The starting design is a nanobody set against a helical stretch of its target, a serine-tRNA synthetase type 1 N-terminal domain-containing protein from Nitrospirota. All structures and outcomes here are computed predictions, not measurements.

Target: MWKRIKNNFDSGIGRIKWFSSILSERMKIEFSVIKLVSDRDKKEKERAEKLRLIGERVFELKEQQDKNVLKDKVIAGSISEIEKLNAEIEDINKKVSEVSKVEG

Starting binder: EVQLVESGGGLVQAGGSLRLSCAASGSTISDNAMGWYRQAPGKQRVVVASILENGSAYYSNSVKGRFTISRDNAKNTVYLQMNSLKPEDTAVYYCWLLKDDGIAYWGQGTQVTVSS

Predicted complex (target, then binder):
Amino acid sequence: MWKRIKNNFDSGIGRIKWFSSILSERMKIEFSVIKLVSDRDKKEKERAEKLRLIGERVFELKEQQDKNVLKDKVIAGSISEIEKLNAEIEDINKKVSEVSKVEG
Amino acid sequence: EVQLVESGGGLVQAGGSLRLSCAASGSTISDNAMGWYRQAPGKQRVVVASILENGSAYYSNSVKGRFTISRDNAKNTVYLQMNSLKPEDTAVYYCWLLKDDGIAYWGQGTQVTVSS
Repeated sequence: MWKRIKNNFDSGIGRIKWFSSILSERMKIEFSVIKLVSDRDKKEKERAEKLRLIGERVFELKEQQDKNVLKDKVIAGSISEIEKLNAEIEDINKKVSEVSKVEG
Repeated sequence: EVQLVESGGGLVQAGGSLRLSCAASGSTISDNAMGWYRQAPGKQRVVVASILENGSAYYSNSVKGRFTISRDNAKNTVYLQMNSLKPEDTAVYYCWLLKDDGIAYWGQGTQVTVSS
């Protein structure tokens, strides 16, 4: 009989559930760090894509003589998403630092 | 169903090299974090190396600079190149794959024995 092991990282980064009871506490910590770093890298890639979209949209608007690009729907939406991603990435960085101190 | 098959283990003298292979089926390696852990007799399993979906690689301090993890997406296979082997590297080496649903998969393991 095996038992699924739940991860204590429930605070908005996603959960890592271990399905084997043979995992040591050390391995659970290591897998948790791997998943946190993976999630952070995905969010950093998404953030870069949003910045790219902002740049393309600004380039499109240069021909229209639009005076307030920050009110453009695409740009404002992308900025809002970048702010959310920044907060999520910072939260992950804090969690990685905290888990690394326990490990090390 | 995800299946992982390790190979490439054996007996080698200290200072020697081995290359472990991990063939995956039932899941695409490029979509998942993967890696290796090892278990020496009477000891707990410890992660040795990992490779993320974007190709970034991470190593335990005990193997950093000596081991290299890599992948070949066309063969759906992950490798662990082990150089400058030491007797303390003697262990069963297991490949693992970490799914987003929180389930870790591993294979049968391959024995690595480093004689002094």

Numbering runs sequentially along each chain, not by an antibody scheme. The binder's framework lies against target Met27, Glu30 and Phe31, while its CDR2 loop follows the helix from Ile34 to Lys42. CDR3 also meets this helix and reaches target Trp18. Each variant is compared with the parent sequence, the best design so far.

## Variant 1

Q: Binder Glu53 bonds with target Ser38 and Lys42, Trp96 rests on target Phe31 and Ile34, and Ile103 grazes target Lys17. Is changing Glu53 to Tyr, Trp96 to Leu and Ile103 to Met expected to increase affinity?

A: No; a decrease is expected. No reliable pose emerges, so contacts cannot explain it.

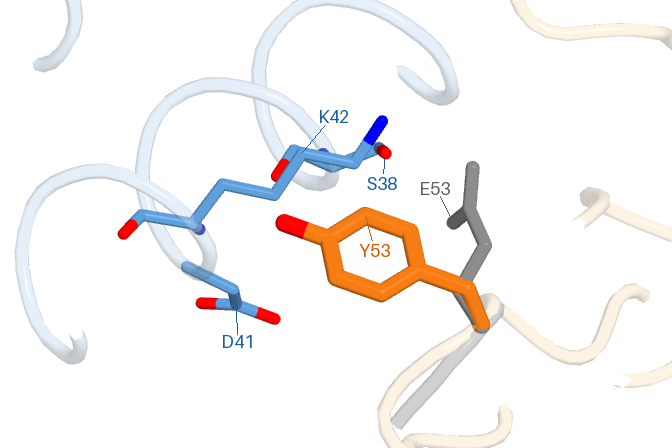
Glu53 to Tyr, overlaid on the parent pose near target Ser38, Asp41 and Lys42 (old side chain gray, new orange, target blue). Throughout, dashed lines are the polar contacts of just the one model drawn; the text follows the consensus of the predictions, so the two can differ.

## Variant 2

Q: Binder Ser50 and Leu52 touch target Ile34 and Val37 respectively, and Gly102 shares a backbone hydrogen bond with target Trp18. Where does a variant with Ser50 to Tyr, Leu52 to Asp and Gly102 to Lys land?

A: Below the parent sequence, in prediction. Its placement is uncertain, leaving the cause open.

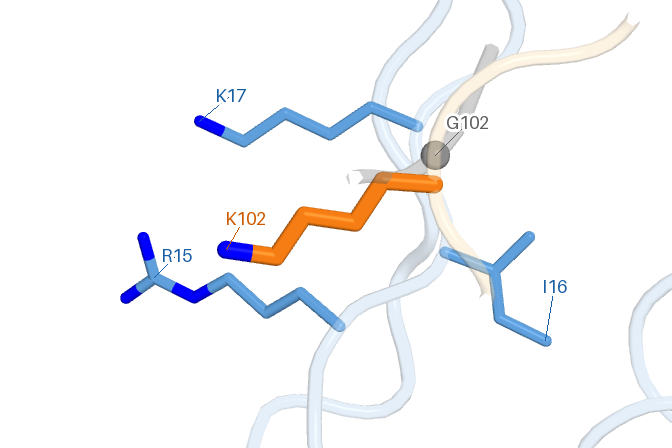
Gly102 to Lys, overlaid on the parent pose near target Arg15, Ile16 and Lys17.

## Variant 3

Q: At the same contacts with target Ile34, Trp18 and Lys17, do Ser50 to Thr, Gly102 to Ala and Ile103 to Asp push predicted affinity up or down?

A: Down, again without a trustworthy pose to interpret.

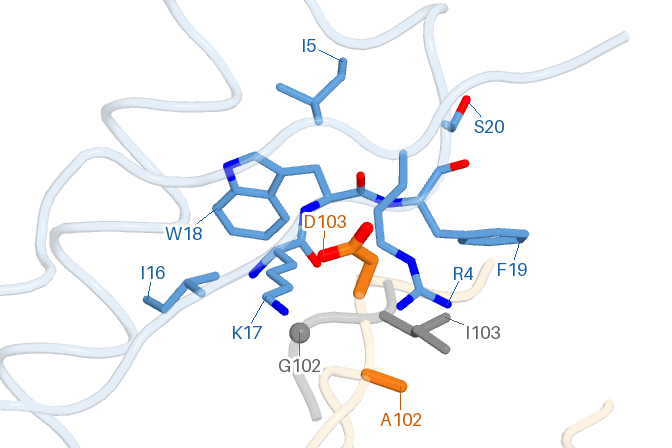
Gly102 to Ala and Ile103 to Asp, overlaid near target Lys17 and Trp18.

## Variant 4

Q: Binder Glu53 pairs with target Lys42, Ser56 has no stable partner, and Ala104 brushes target Trp18 and Phe31. Would Glu53 to Pro, Ser56 to Arg and Ala104 to Leu weaken predicted binding?

A: No, it is predicted to be far better, and all three carry forward. The pose shifts: Pro53 rests against target Lys42, Arg56 forms a salt bridge with target Asp41 despite nearby Arg40, and Leu104 meets target Leu23 and Phe31. Charge pairing and better hydrophobic filling may both contribute.

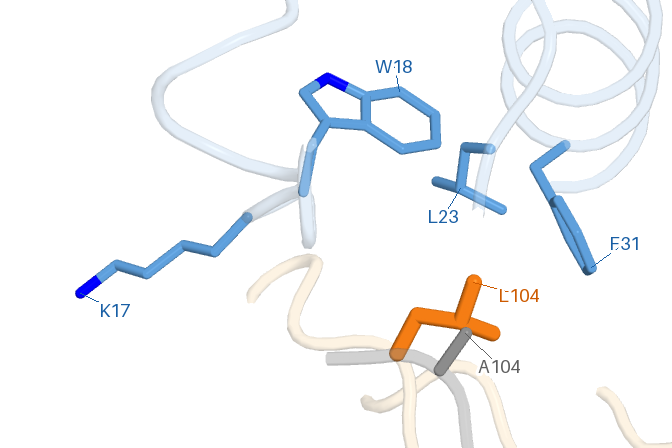
Ala104 to Leu, with target Trp18, Leu23 and Phe31.

## Variant 5

Q: Binder Ala33 skims target Ile34, Asn54 hydrogen-bonds to target Asp41, and Lys99 grazes target Lys35. With Ala33 to Asn, Asn54 to Ser and Lys99 to Asn, does the modelled binder hold more firmly?

A: Yes, a firmer hold is predicted, and this becomes the parent sequence. Asn33 contacts target Ile34 and hydrogen-bonds to Ser38, while Ser54 and Asn99 keep their predecessors' contacts. The pose shifts, bringing binder Arg45 to target Phe9 and Asp10. These additions plausibly outweigh bonds lost elsewhere.

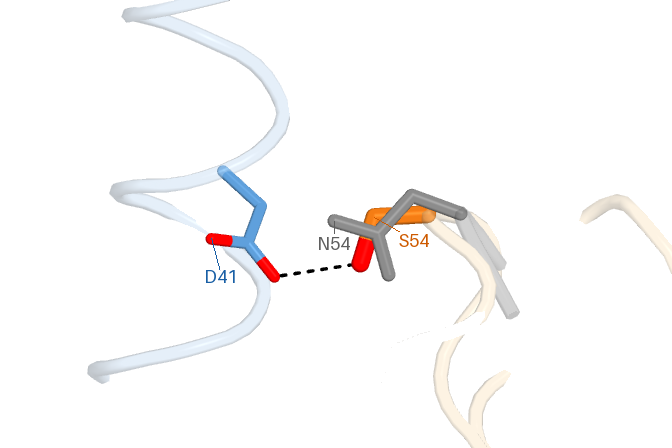
Asn54 to Ser beside target Asp41, with the earlier binder overlaid on the variant's pose.

## Variant 6

Q: Binder Arg56 pairs with target Asp41, and Leu98 lies against target Trp18 and Lys35. Is Arg56 to Trp with Leu98 to Pro worth synthesizing for tighter binding?

A: No, predicted binding is far worse. Trp56 touches target Val37 but forfeits the salt bridge. Pro98 loses target Lys35 and may distort CDR3.

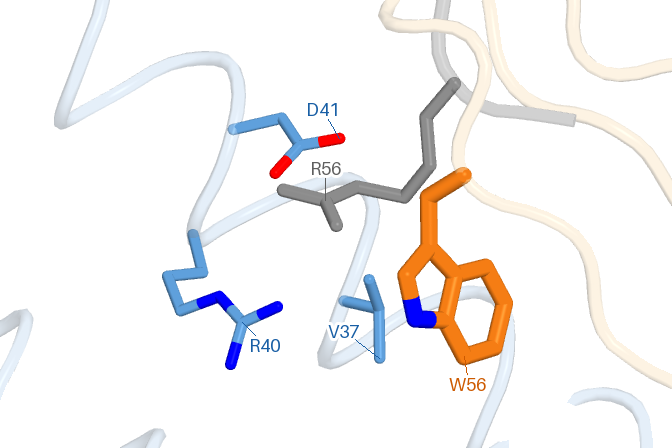
Arg56 to Trp, with target Val37, Arg40 and Asp41.

## Variant 7

Q: Binder Tyr58 touches target Val37, and Asp100 pairs with target Lys42. Are Tyr58 to Glu and Asp100 to Ser expected to increase affinity?

A: No; little change is expected, and the parent sequence stays. Glu58 has no lasting contact, while Ser100 makes a backbone hydrogen bond to target Lys35. The old contacts seem replaceable.

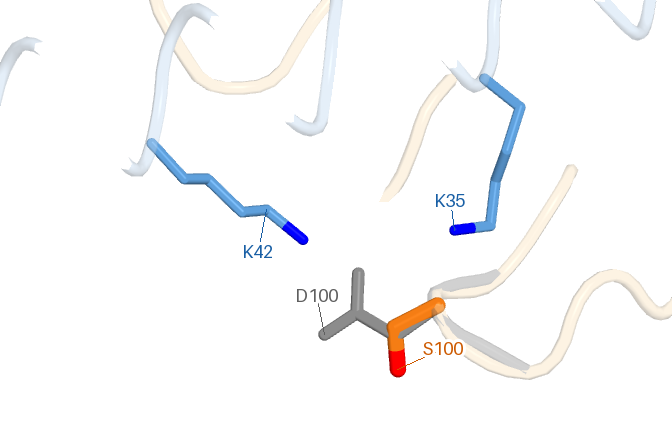
Asp100 to Ser, with target Lys35 and Lys42.

## Variant 8

Q: Binder Leu52 and Tyr58 both touch target Val37, and Asp101 makes a backbone hydrogen bond to target Lys17. Where do Leu52 to Ile, Tyr58 to Arg and Asp101 to Trp place the variant?

A: On par in prediction, so none is kept. Ile52 preserves leucine's packing, Arg58 hardly reaches the helix, and Trp101 finds no partner. The lost contacts appear minor.

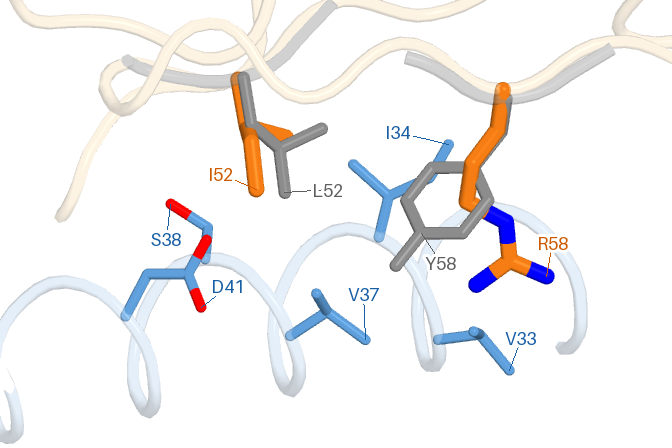
Leu52 to Ile and Tyr58 to Arg, with target Val33, Val37 and Ser38.

## Variant 9

Q: Binder Ser54, Tyr58 and Gly102 contact target Asp41, Val37 and Trp18 respectively. Which way do Ser54 to His, Tyr58 to Leu and Gly102 to Asp move predicted affinity?

A: Neither way, it seems, and the parent sequence stays. His54 trades the hydrogen bond with target Asp41 for one with Lys45. Leu58 meets target Ile34, and Asp102 pairs with target Lys35. Gains and losses may cancel.

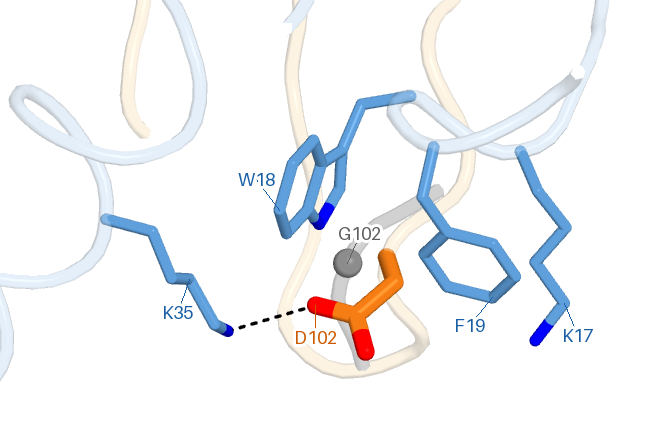
Gly102 to Asp, with target Lys17, Trp18, Phe19 and Lys35.

## Variant 10

Q: Binder Leu52 covers target Val37 and Ser38, and Gly102 bonds to target Trp18. Would a variant with Leu52 to Phe and Gly102 to Met bind less well?

A: Yes, weaker binding is predicted. Phe52 adds target Ile34 and Met102 adds target Lys35, but binder Leu98 and Asp101 lose target Trp18 and Lys17 respectively. The extra bulk may displace neighbours.

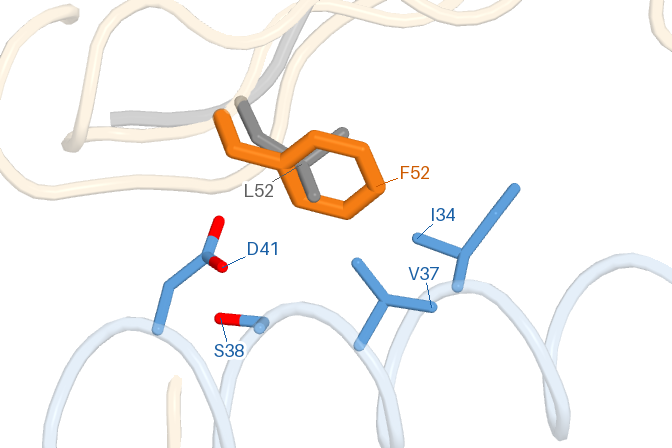
Leu52 to Phe, with target Ile34, Val37 and Ser38.

## Variant 11

Q: Binder Asp100 pairs with target Lys42, while Leu104 nestles among target Ile16, Leu23 and Phe31. Do Asp100 to Asn and Leu104 to Trp give a firmer hold?

A: No, the computed hold is far weaker. Asn100 hydrogen-bonds to target Lys42, but Trp104 keeps only target Phe31, losing a backbone bond to Ile16. Since variant 7 tolerates an uncharged position 100, the oversized tryptophan is the likelier cause.

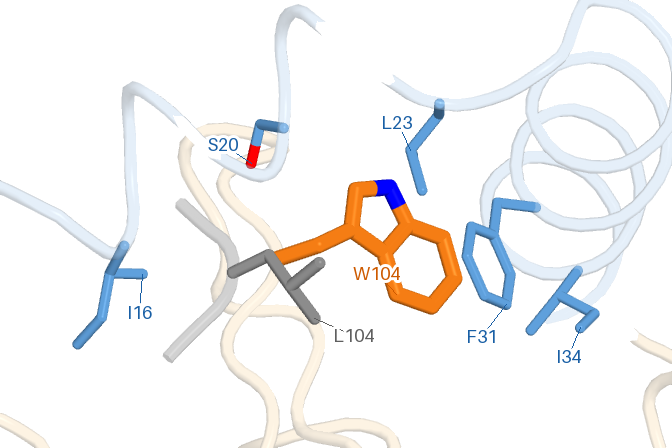
Leu104 to Trp, with target Ile16, Leu23 and Phe31.

## Variant 12

Q: Binder Arg56 pairs with target Asp41, and Ile103 lies along target Arg15 and Lys17. Is Arg56 to Lys with Ile103 to Thr worth making?

A: No, it is predicted to bind worse. Lys56 keeps the salt bridge, while Thr103 hydrogen-bonds to target Arg15 but leaves Lys17. The pose shifts, separating binder Arg45 from target Phe9 and Asp10, which may explain the decline.

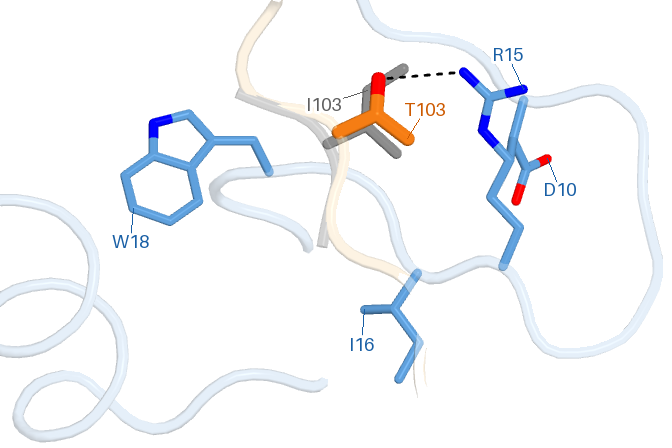
Ile103 to Thr near target Arg15 and Ile16, with the earlier binder overlaid on the variant's pose.

## Variant 13

Q: Binder Gly102 bonds to target Trp18, and Ile103 touches target Arg15 and Lys17. Are Gly102 to Pro and Ile103 to Pro expected to raise affinity?

A: No; a decrease is expected. The prolines touch target Lys17 and Arg15, but the Trp18 bond disappears, probably because proline lacks an amide hydrogen and constrains the backbone.

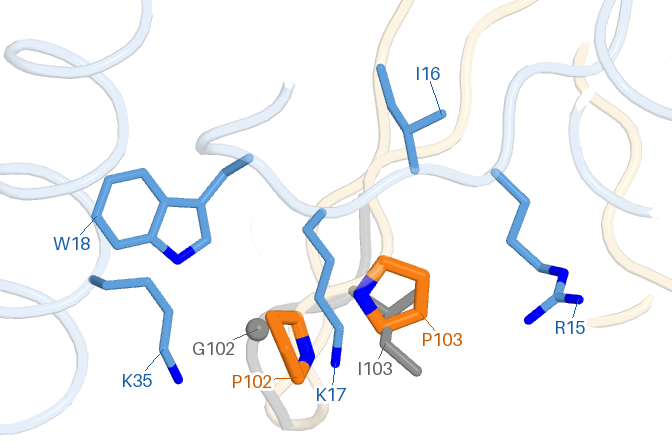
Gly102 to Pro and Ile103 to Pro, with target Arg15, Lys17 and Trp18.

## Variant 14

Q: Binder Asp31 has no stable partner, Ser50 grazes target Ile34, and Gly102 bonds to target Trp18. Where does a variant with Asp31 to Leu, Ser50 to Thr and Gly102 to Ser land?

A: Level in prediction, and it is not kept. Leu31 stays unengaged, Thr50 packs against target Ile34, and Ser102 adds a hydrogen bond to target Trp18. Binder Leu104 loses target Leu23, perhaps offsetting these gains.

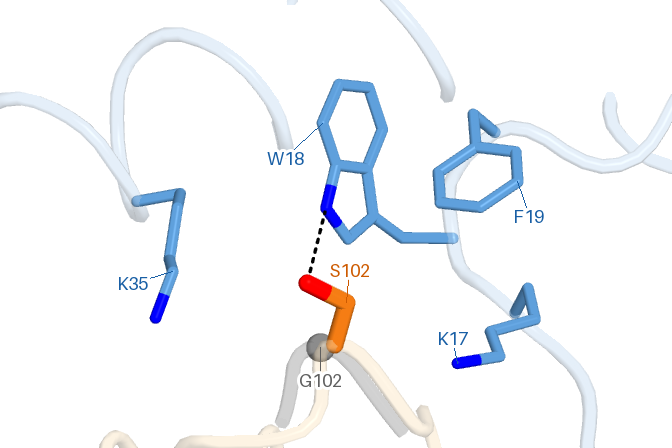
Gly102 to Ser, with target Trp18, Phe19 and Lys35.

## Variant 15

Q: Binder Leu98 and Gly102 contact target Trp18, and Tyr105 rests on target Arg15. Do Leu98 to Tyr, Gly102 to Arg and Tyr105 to Arg push predicted affinity up or down?

A: Far down. The pose shifts, Tyr98 moves to target Phe31, Arg102 loses the backbone bond, and Arg105 disengages. Target Arg15 and Lys35 may repel the added positive charges.

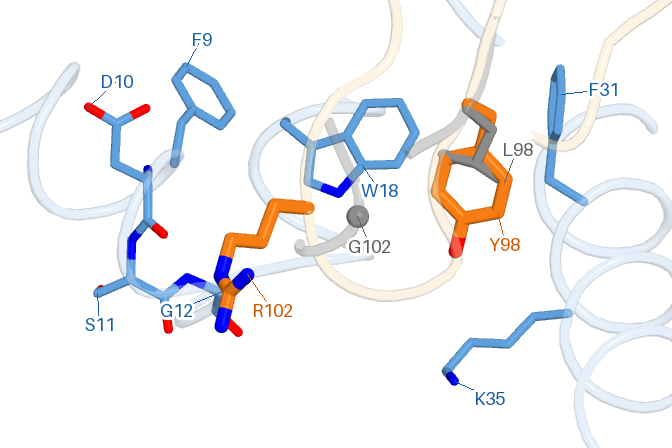
Leu98 to Tyr and Gly102 to Arg near target Phe9, Trp18 and Phe31, with the earlier binder overlaid.

## Variant 16

Q: Binder Tyr58 touches target Val37, and Gly102 bonds to target Trp18. Would Tyr58 to Leu with Gly102 to Asp weaken binding?

A: No, better binding is predicted, and both are kept. Leu58 meets target Ile34. Asp102 retains the backbone bond and adds a hydrogen bond to target Trp18, packing against Trp18 and Phe19, and a salt bridge to Lys35. Both side chains plausibly suit their partners. Variant 9 differs only by His54, suggesting that histidine cancels the benefit.

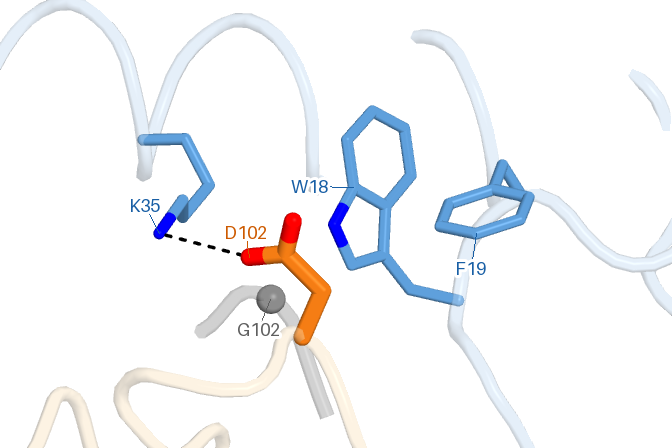
Gly102 to Asp, with target Trp18, Phe19 and Lys35.

## What the target favors

Variant 16 is the best design overall, predicted to be far better than the start: EVQLVESGGGLVQAGGSLRLSCAASGSTISDNNMGWYRQAPGKQRVVVASILPSGRALYSNSVKGRFTISRDNAKNTVYLQMNSLKPEDTAVYYCWLLNDDDILYWGQGTQVTVSS

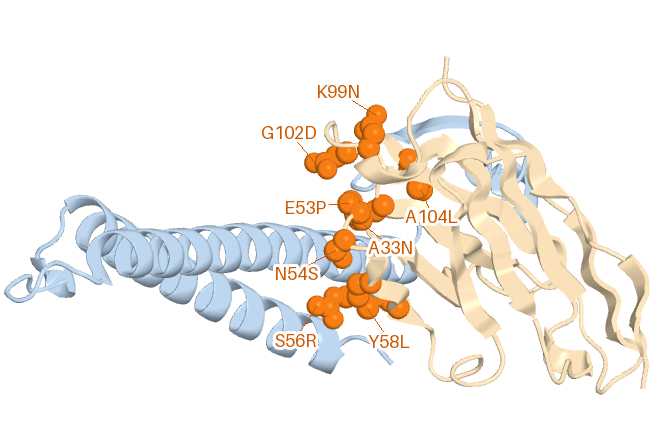
The final complex, with target pale blue, binder pale orange and substituted side chains as orange spheres.

The predictions favor hydrophobic cover for target Phe31, Ile34 and Val37, supplied by binder Val47, Leu52, Leu58, Trp96 and Leu104. Around it they favor matched polar partners: Asn33 for target Ser38, Ser54 and Arg56 for target Asp41, Arg45 for target Asp10, and Asp102 for target Lys35. Backbone bonds from binder positions 102, 104 and 106 secure target Trp18, Ile16 and Gly14.

They disfavor variants with prolines or added arginines in CDR3, or tryptophan at binder position 56 or 104, while positions 58, 100 and 101 appear tolerant. Because the substitutions come in groups, most single-residue preferences remain inferences.